# Mutating a nanobody against a PepSY domain-containing protein

The target, a PepSY domain-containing protein from Methyloceanibacter: MRILITAFALMFAMTTASFATDEALTEEQVEGVQTAIKAMGCTVEDTDIEMEKSGYEAEDVVCEDDVQYDVYLDKDFKVTNKVKED

The starting nanobody (VHH): QVQLQESGGGTVQPGGSLKLSCSAAPESGYIIHKMGWFRQAPGQEREFVAGIKWKNGKTYYADSVKGRFTISRDNAMNAVYLQMNSVKAEDTAVYYCAATLINLALRRALIGPYWGQGTQVTVSS

Predicted complex (target, then binder):
């Protein structure tokens, strides 16, 4: 059975140890995700990169044929899941 | 960095309709990235309901509400609305408005979402 999980929903999940914070992602975090997305042959805007409990999410990732994906990465910037949008 | 205020909760009969509203007041230097709704019933984890990405207005829905709930927005007022139609007992929950922000100077997302205080929706006869 496949569970359809929208990428949007995962970005709002916070752990008990997390604080709501005024901190933005660091340049290193954004660059780490960008490097991984580029290695997939895809592109993503910096503002579409967000932190989540298990690592990072890159939204509206554009790959070949103008298909958009939500891409999930662990804290070491390794891709763990790729979900087609719509 | 943003105040969220929900309204519109209450009691509704099964099959009825209800509209929730949430307004956002981001501080100077920040813009809204996403806004949406989550809900939490007693003894359950908070779950996604619907959301809008502010950049392009694209909408997203949990499978459990597709076809019954509609999310919409008012860009000028920084507001998001959830129209709940054909409500079921399973829709009973506290509904939370949520938002994520972008730091304009850095052009990077902030860590973690901001939450409203929640509004109760009760579906009962």
């Amino acid at each position: 059975m496949r569970i359809l999980i929208t990428a949007f929903a995962l970005m709002f999940a916070m752990t008990t140890a997390s604080f709501a914070t005024d901190e933005a992602l660091t340049e290193e975090q954004v660059e780490g995700v960008q490097t991984a997305i580029k290695a997939m042959g895809c592109t993503v805007e910096d503002t579409d990169i967000e932190m989540e409990k298990s690592g990072y999410e890159a939204e509206d990732v554009v790959c070949e044929d103008d298909v958009q994906y939500d891409v999930y990465l662990d804290k070491d910037f390794k891709v763990t899941n790729k979900v087609k949008e719509d | 960095q943003v105040q969220l205020q929900e309204s519109g909760g209450g009691t509704v009969q099964p099959g009825g309709s209800l509209k929730l509203s949430c307004s956002a007041a981001p501080e100077s230097g920040y813009i809204i990235h996403k806004m949406g709704w989550f809900r939490q019933a007693p003894g359950q984890e908070r779950e996604f309901v619907a959301g809008i990405k502010w950049k392009n207005g694209k909408t997203y829905y949990a499978d459990s509400v597709k076809g019954r709930f509609t999310i919409s927005r008012d860009n000028a007022m920084n507001a998001v609305y959830l129209q709940m139609n054909s409500v079921k007992a399973e829709d009973t929950a506290v509904y939370y408005c949520a938002a994520t922000l972008i730091n304009l100077a850095l052009r990077r997302a902030l860590i973690g979402p901001y939450w409203g205080q929640g509004t109760q929706v009760t579906v009962s006869s």

The site has a hydrophobic helical patch around target F8 and F12, a stretch from D22 to V30, and an acidic surface including E45, D48, E50, E59, D60 and E85. The nanobody meets these mainly with framework aromatics, its CDR3 loop, and lysines from CDR1 and CDR2, respectively.

All structures and binding outcomes here come from computation, not experiment. Numbering is sequential along each chain and follows no antibody scheme. Every mutation is in the binder, and each variant is built on and compared with the incumbent, the best design so far.

## Variant 1

Q: What does R108L do in CDR3?

A: R108L is predicted to bind worse. Binder R108 lies against target T26, E27 and V30, whereas the leucine variant has no reliable pose. Arginine's reach and its positive charge near E27 may both matter.

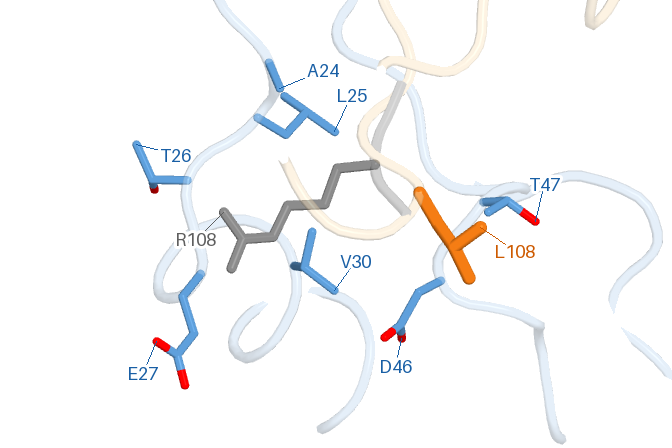
R108L laid onto the incumbent's pose near target T26, E27 and V30, with the old side chain gray, the new one orange and target residues blue. Only one of the repeated predictions is pictured each time, with dashes for its possible hydrogen bonds; the text follows the consensus of the predictions, so the two can differ.

## Variant 2

Q: How does R108G compare with the incumbent?

A: R108G is expected to reduce affinity sharply, and the complex cannot be modelled with confidence. Glycine leaves no side chain to cover target T26, E27 and V30 and may loosen the loop, which could explain why it costs more than leucine.

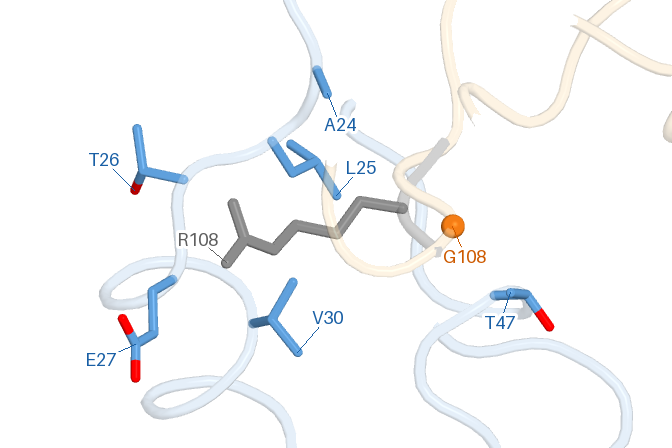
R108G laid onto the incumbent's pose near target T26, E27 and V30.

## Variant 3

Q: What follows from N103L in CDR3?

A: N103L is predicted to be harmful. Binder N103 has no consistent contact with the target, and the variant's placement is uncertain, so contacts do not explain the loss.

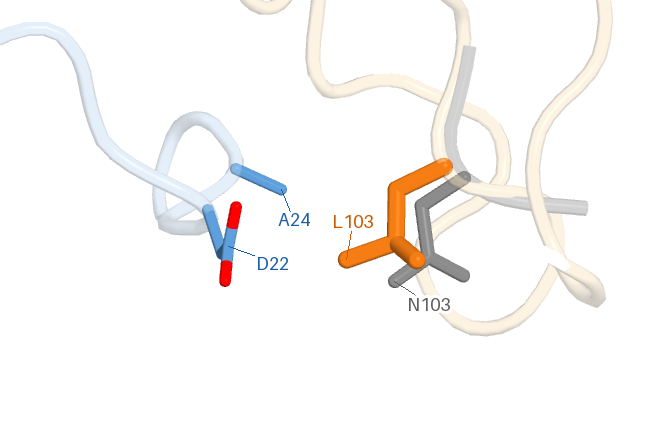
N103L laid onto the incumbent's pose near target D22 and A24.

## Variant 4

Q: What about N103R?

A: N103R is predicted to bind worse, again without a dependable pose. Since both a hydrophobic and a charged replacement lose ground, the small polar asparagine may support the loop's shape.

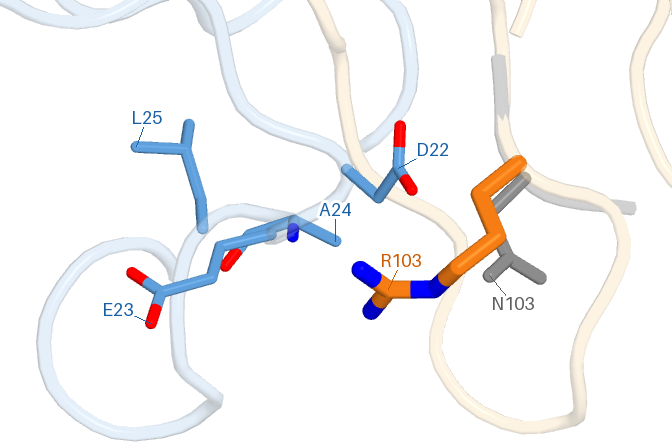
N103R laid onto the incumbent's pose near target D22 to L25.

## Variant 5

Q: How does A109M in CDR3 fare?

A: A109M is predicted to bind far worse. Binder A109 forms a backbone-to-backbone hydrogen bond with target L25. The variant yields no trustworthy structure, but a long side chain might crowd this close approach of the chains.

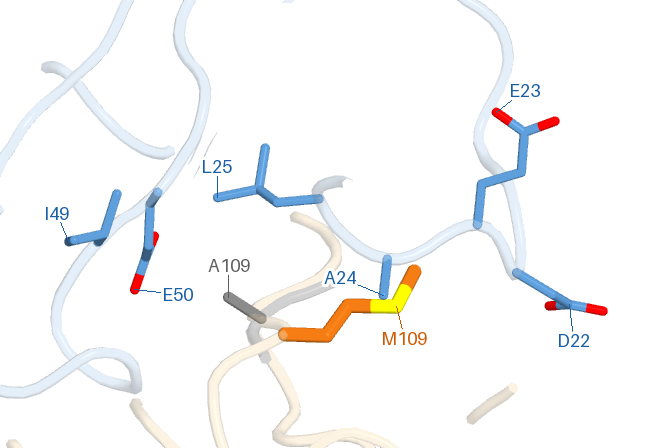
A109M laid onto the incumbent's pose near target L25, I49 and E50.

## Variant 6

Q: What happens with K34I+P113Y, in CDR1 and CDR3?

A: K34I+P113Y is expected to reduce affinity. Binder K34 rests on target F8 and M11 and forms a salt bridge with E59, while binder P113 touches target F12. Isoleucine cannot keep that bridge, and tyrosine adds bulk. With no clear pose and both changed together, neither can be singled out.

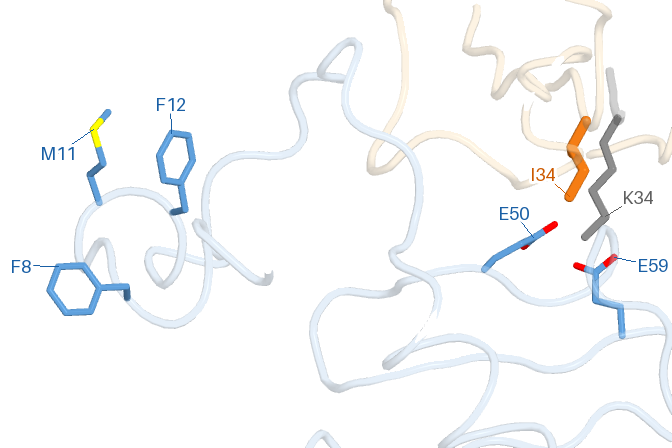
K34I with target F8, M11, F12, E50 and E59.

## Variant 7

Q: What is the effect of R108L+Y114S in CDR3?

A: R108L+Y114S is predicted to be harmful, and its pose is unresolved. Besides removing the arginine, it replaces binder Y114, which hydrogen-bonds to target D22 and the backbone of T21. R108L is already unfavorable alone, so serine's contribution is unclear.

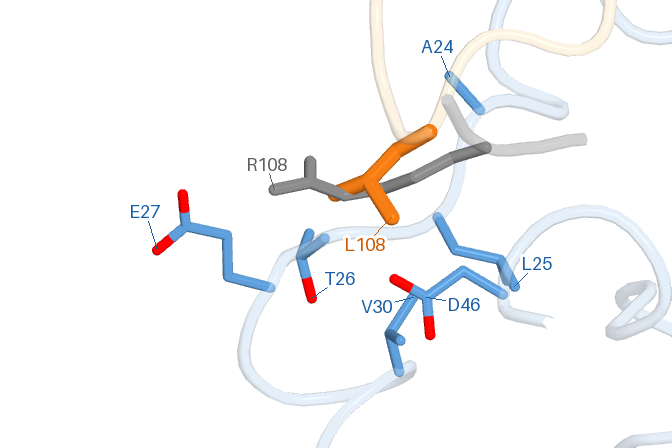
R108L with target A24 to E27, V30 and D46.

## Variant 8

Q: What does R107N do in CDR3?

A: R107N is predicted to bind better and becomes the incumbent. Arginine and asparagine both only graze target D46 and T47, so local contacts do not explain the gain. Elsewhere, binder W115 now meets target T15, perhaps reflecting a small adjustment in fit.

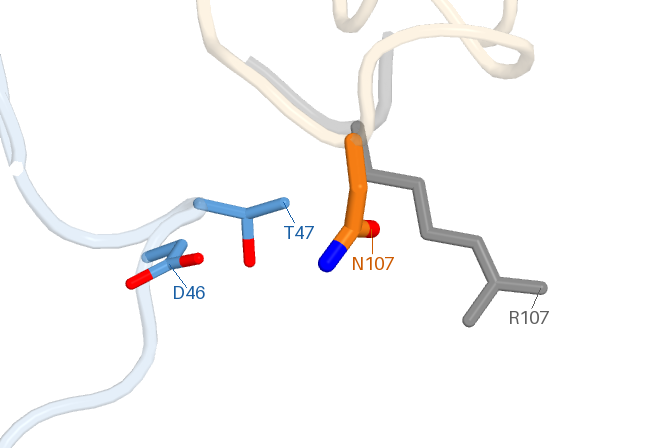
R107N with target D46 and T47.

## Variant 9

Q: How does Y114H in CDR3 compare?

A: Y114H is predicted to be harmless, with no gain, so tyrosine stays. In this incumbent, binder Y114 only brushes target T21 and D22, and histidine brushes D22 alone. The contact between binder W115 and target T15 disappears at no evident cost.

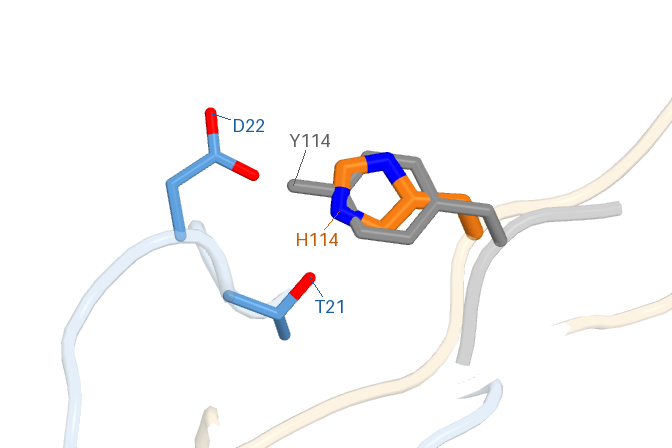
Y114H with target T21 and D22.

## Variant 10

Q: What comes of L110M+P113E in CDR3?

A: L110M+P113E is expected to enhance affinity, and both mutations are carried forward. Binder L110 covers target D22 and A24, and the more flexible methionine adds E23. Binder P113 only skims target M11, T15 and T21, whereas glutamate lies against F12 and hydrogen-bonds to S18. Binder W115 leaves target T15. Either mutation, or both, could supply the gain.

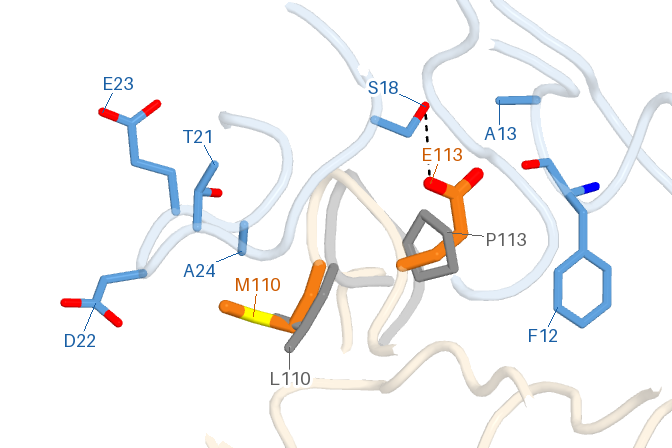
L110M+P113E with target F12, S18 and D22 to A24.

## Variant 11

Q: What does A98K do at the base of CDR3?

A: A98K is expected to leave affinity about unchanged and is not kept. Alanine lightly touches target F12, while lysine finds no lasting partner. The pose shifts, separating binder K34 and Y60 from target F8, and binder F38 from target F12. The contacts do not explain why this costs so little.

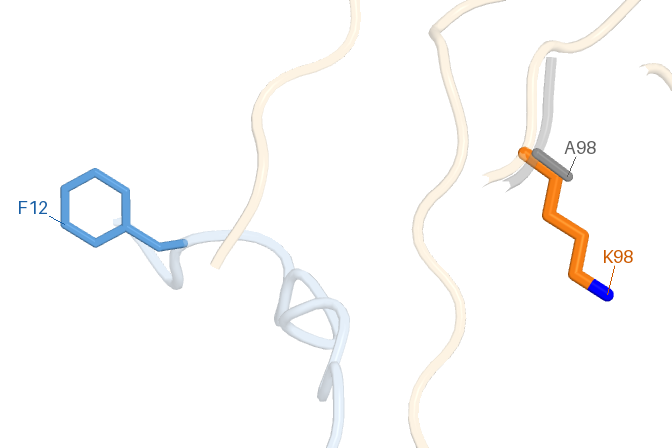
A98K with target F12.

## Variant 12

Q: How does A109V fare?

A: A109V is predicted to be helpful and joins the incumbent. Valine preserves the backbone hydrogen bond with target L25 and adds packing against T47. Its compact, branched side chain plausibly fills a space too small for methionine, although A109M was modelled on an earlier incumbent.

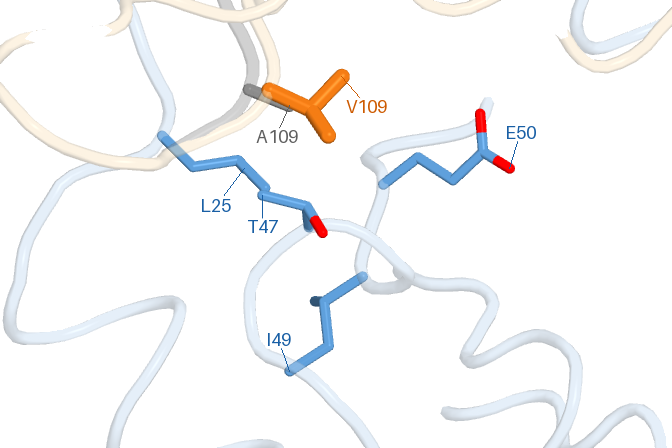
A109V with target L25, T47, I49 and E50.

## Variant 13

Q: What follows from L106H in CDR3?

A: L106H is predicted to bind worse. Leucine makes glancing contact with target A24, and histidine makes no persistent contact. So small a difference explains little, though leucine may also help the loop pack against itself.

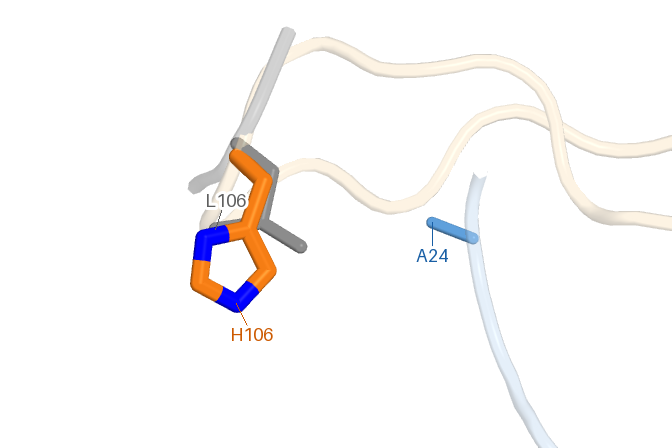
L106H with target A24.

## Variant 14

Q: What is the effect of G112R in CDR3?

A: G112R is expected to reduce affinity. Glycine scarcely meets target E23, while arginine forms a salt bridge with D22. Binder V109 and E113 also gain contacts with target E50 and F12, respectively, but binder I111 loses target L25. Glycine may permit a backbone shape that is worth more than the added contacts.

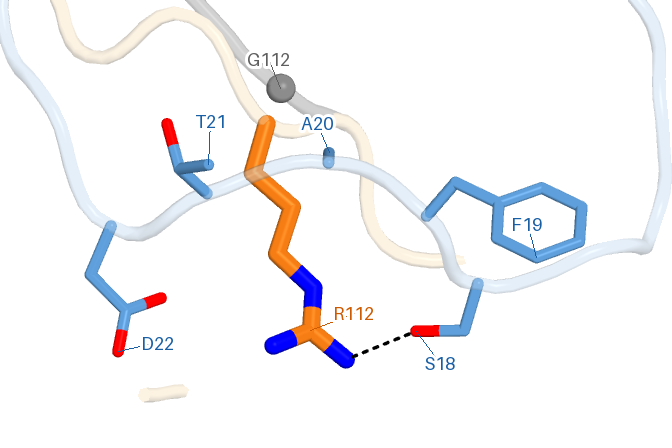
G112R with target S18 to D22.

## Variant 15

Q: How does M110N compare?

A: M110N is predicted to be harmful. Methionine spans target D22, E23 and A24. Asparagine keeps E23 and hydrogen-bonds to the backbone of D22, but gives up A24. Both leucine and methionine reach A24, suggesting that nonpolar coverage matters more here than an extra hydrogen bond.

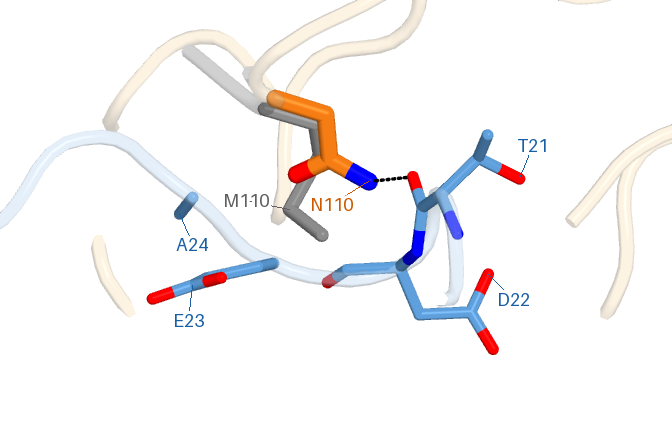
M110N with target T21 to A24.

## Variant 16

Q: What happens with N56H+G112R, in CDR2 and CDR3?

A: N56H+G112R is predicted to bind much worse. Binder N56 hydrogen-bonds to target D60, which histidine hardly reaches. Binder R112 again pairs with target D22. Elsewhere, binder Q1 gains target D22 and binder R108 loses target T26. G112R alone costs less, so N56H probably adds to the damage.

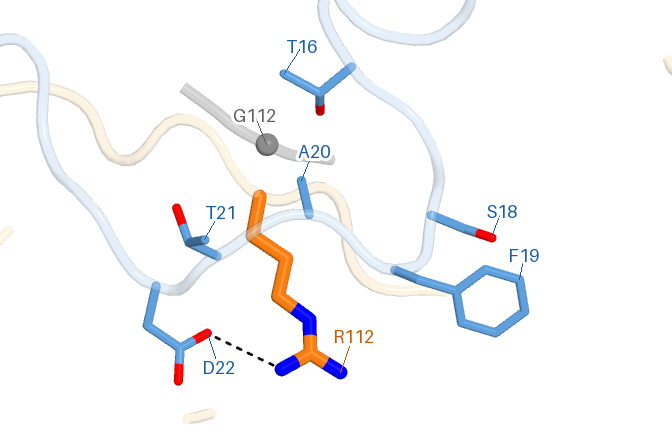
G112R with target T16 and S18 to D22.

## Variant 17

Q: What does N56S do?

A: N56S is expected to reduce affinity greatly. The shorter serine loses the hydrogen bond to target D60, and neighboring binder K55 loses its salt bridge with target D48. Together with the histidine result, this suggests that asparagine has the length and geometry to hold CDR2 against the acidic surface.

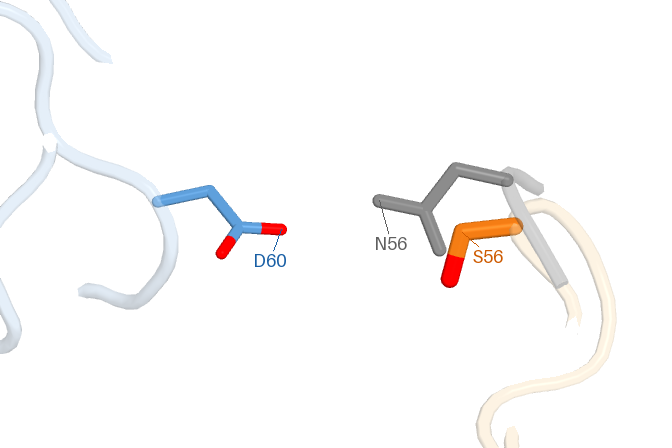
N56S with target D60.

## Variant 18

Q: What comes of Y60F in CDR2?

A: Y60F is predicted to bind about as well, and the incumbent stands. Both rings sit against target F8, so the tyrosine hydroxyl appears dispensable.

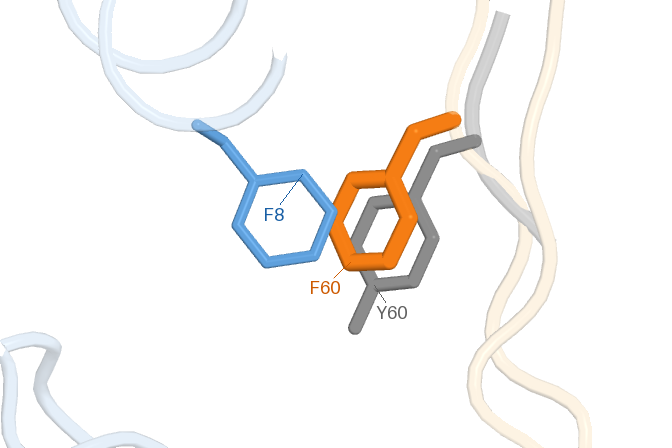
Y60F with target F8.

## The best design

The best design carries R107N+A109V+L110M+P113E, all in CDR3. It is predicted to bind far better than the start, with moderate confidence in the modelled interface.

Its sequence: QVQLQESGGGTVQPGGSLKLSCSAAPESGYIIHKMGWFRQAPGQEREFVAGIKWKNGKTYYADSVKGRFTISRDNAMNAVYLQMNSVKAEDTAVYYCAATLINLALNRVMIGEYWGQGTQVTVSS

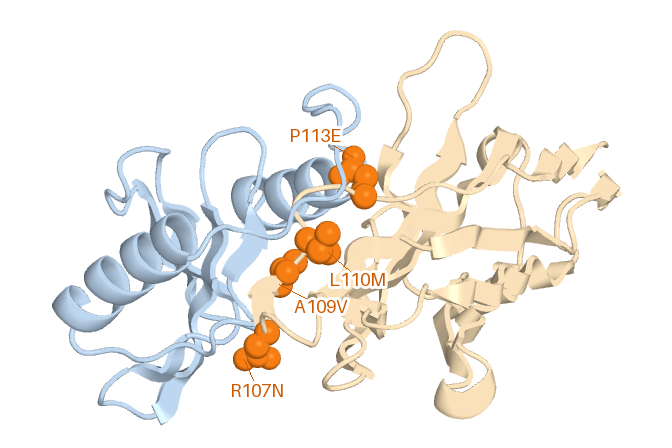
The whole final complex, with the target pale blue, the binder pale orange and side chains that differ from the start as orange spheres.

## What this target wants from a binder

The predictions favor a CDR3 that runs closely along target E23 to L25, held by backbone hydrogen bonds from binder V109 and I111. Around these, they favor arginine at 108 over target T26, E27 and V30, a compact hydrophobic residue at 109 against T47, and a long nonpolar one at 110 reaching A24. Asparagine is preferred to arginine at 107. Binder E113 hydrogen-bonds to the backbone of target M14 and T15 in the final model, though its benefit is not separated from that of M110.

On the acidic surface, the predictions favor asparagine at binder 56, bonded to target D60. Lysines surround it: binder K34 pairs with target E50 and E59, K53 with D48, E59 and D60, K55 with E45 and D48, and K58 with E85. Binder aromatics F38, F48 and Y60 cover the helix at target F8, A9 and F12. Most of these lysines and aromatics are never varied, so their roles rest on modelled contacts. Binder position 60 tolerates phenylalanine, and 114 tolerates histidine.

The predictions argue against shortening binder R108, placing methionine at 109 or asparagine at 110, and making the tested replacements of N56, N103, L106 and G112. Positive charge is not automatically helpful against this acidic target: arginine at 112 is predicted to weaken binding even though it forms a new salt bridge.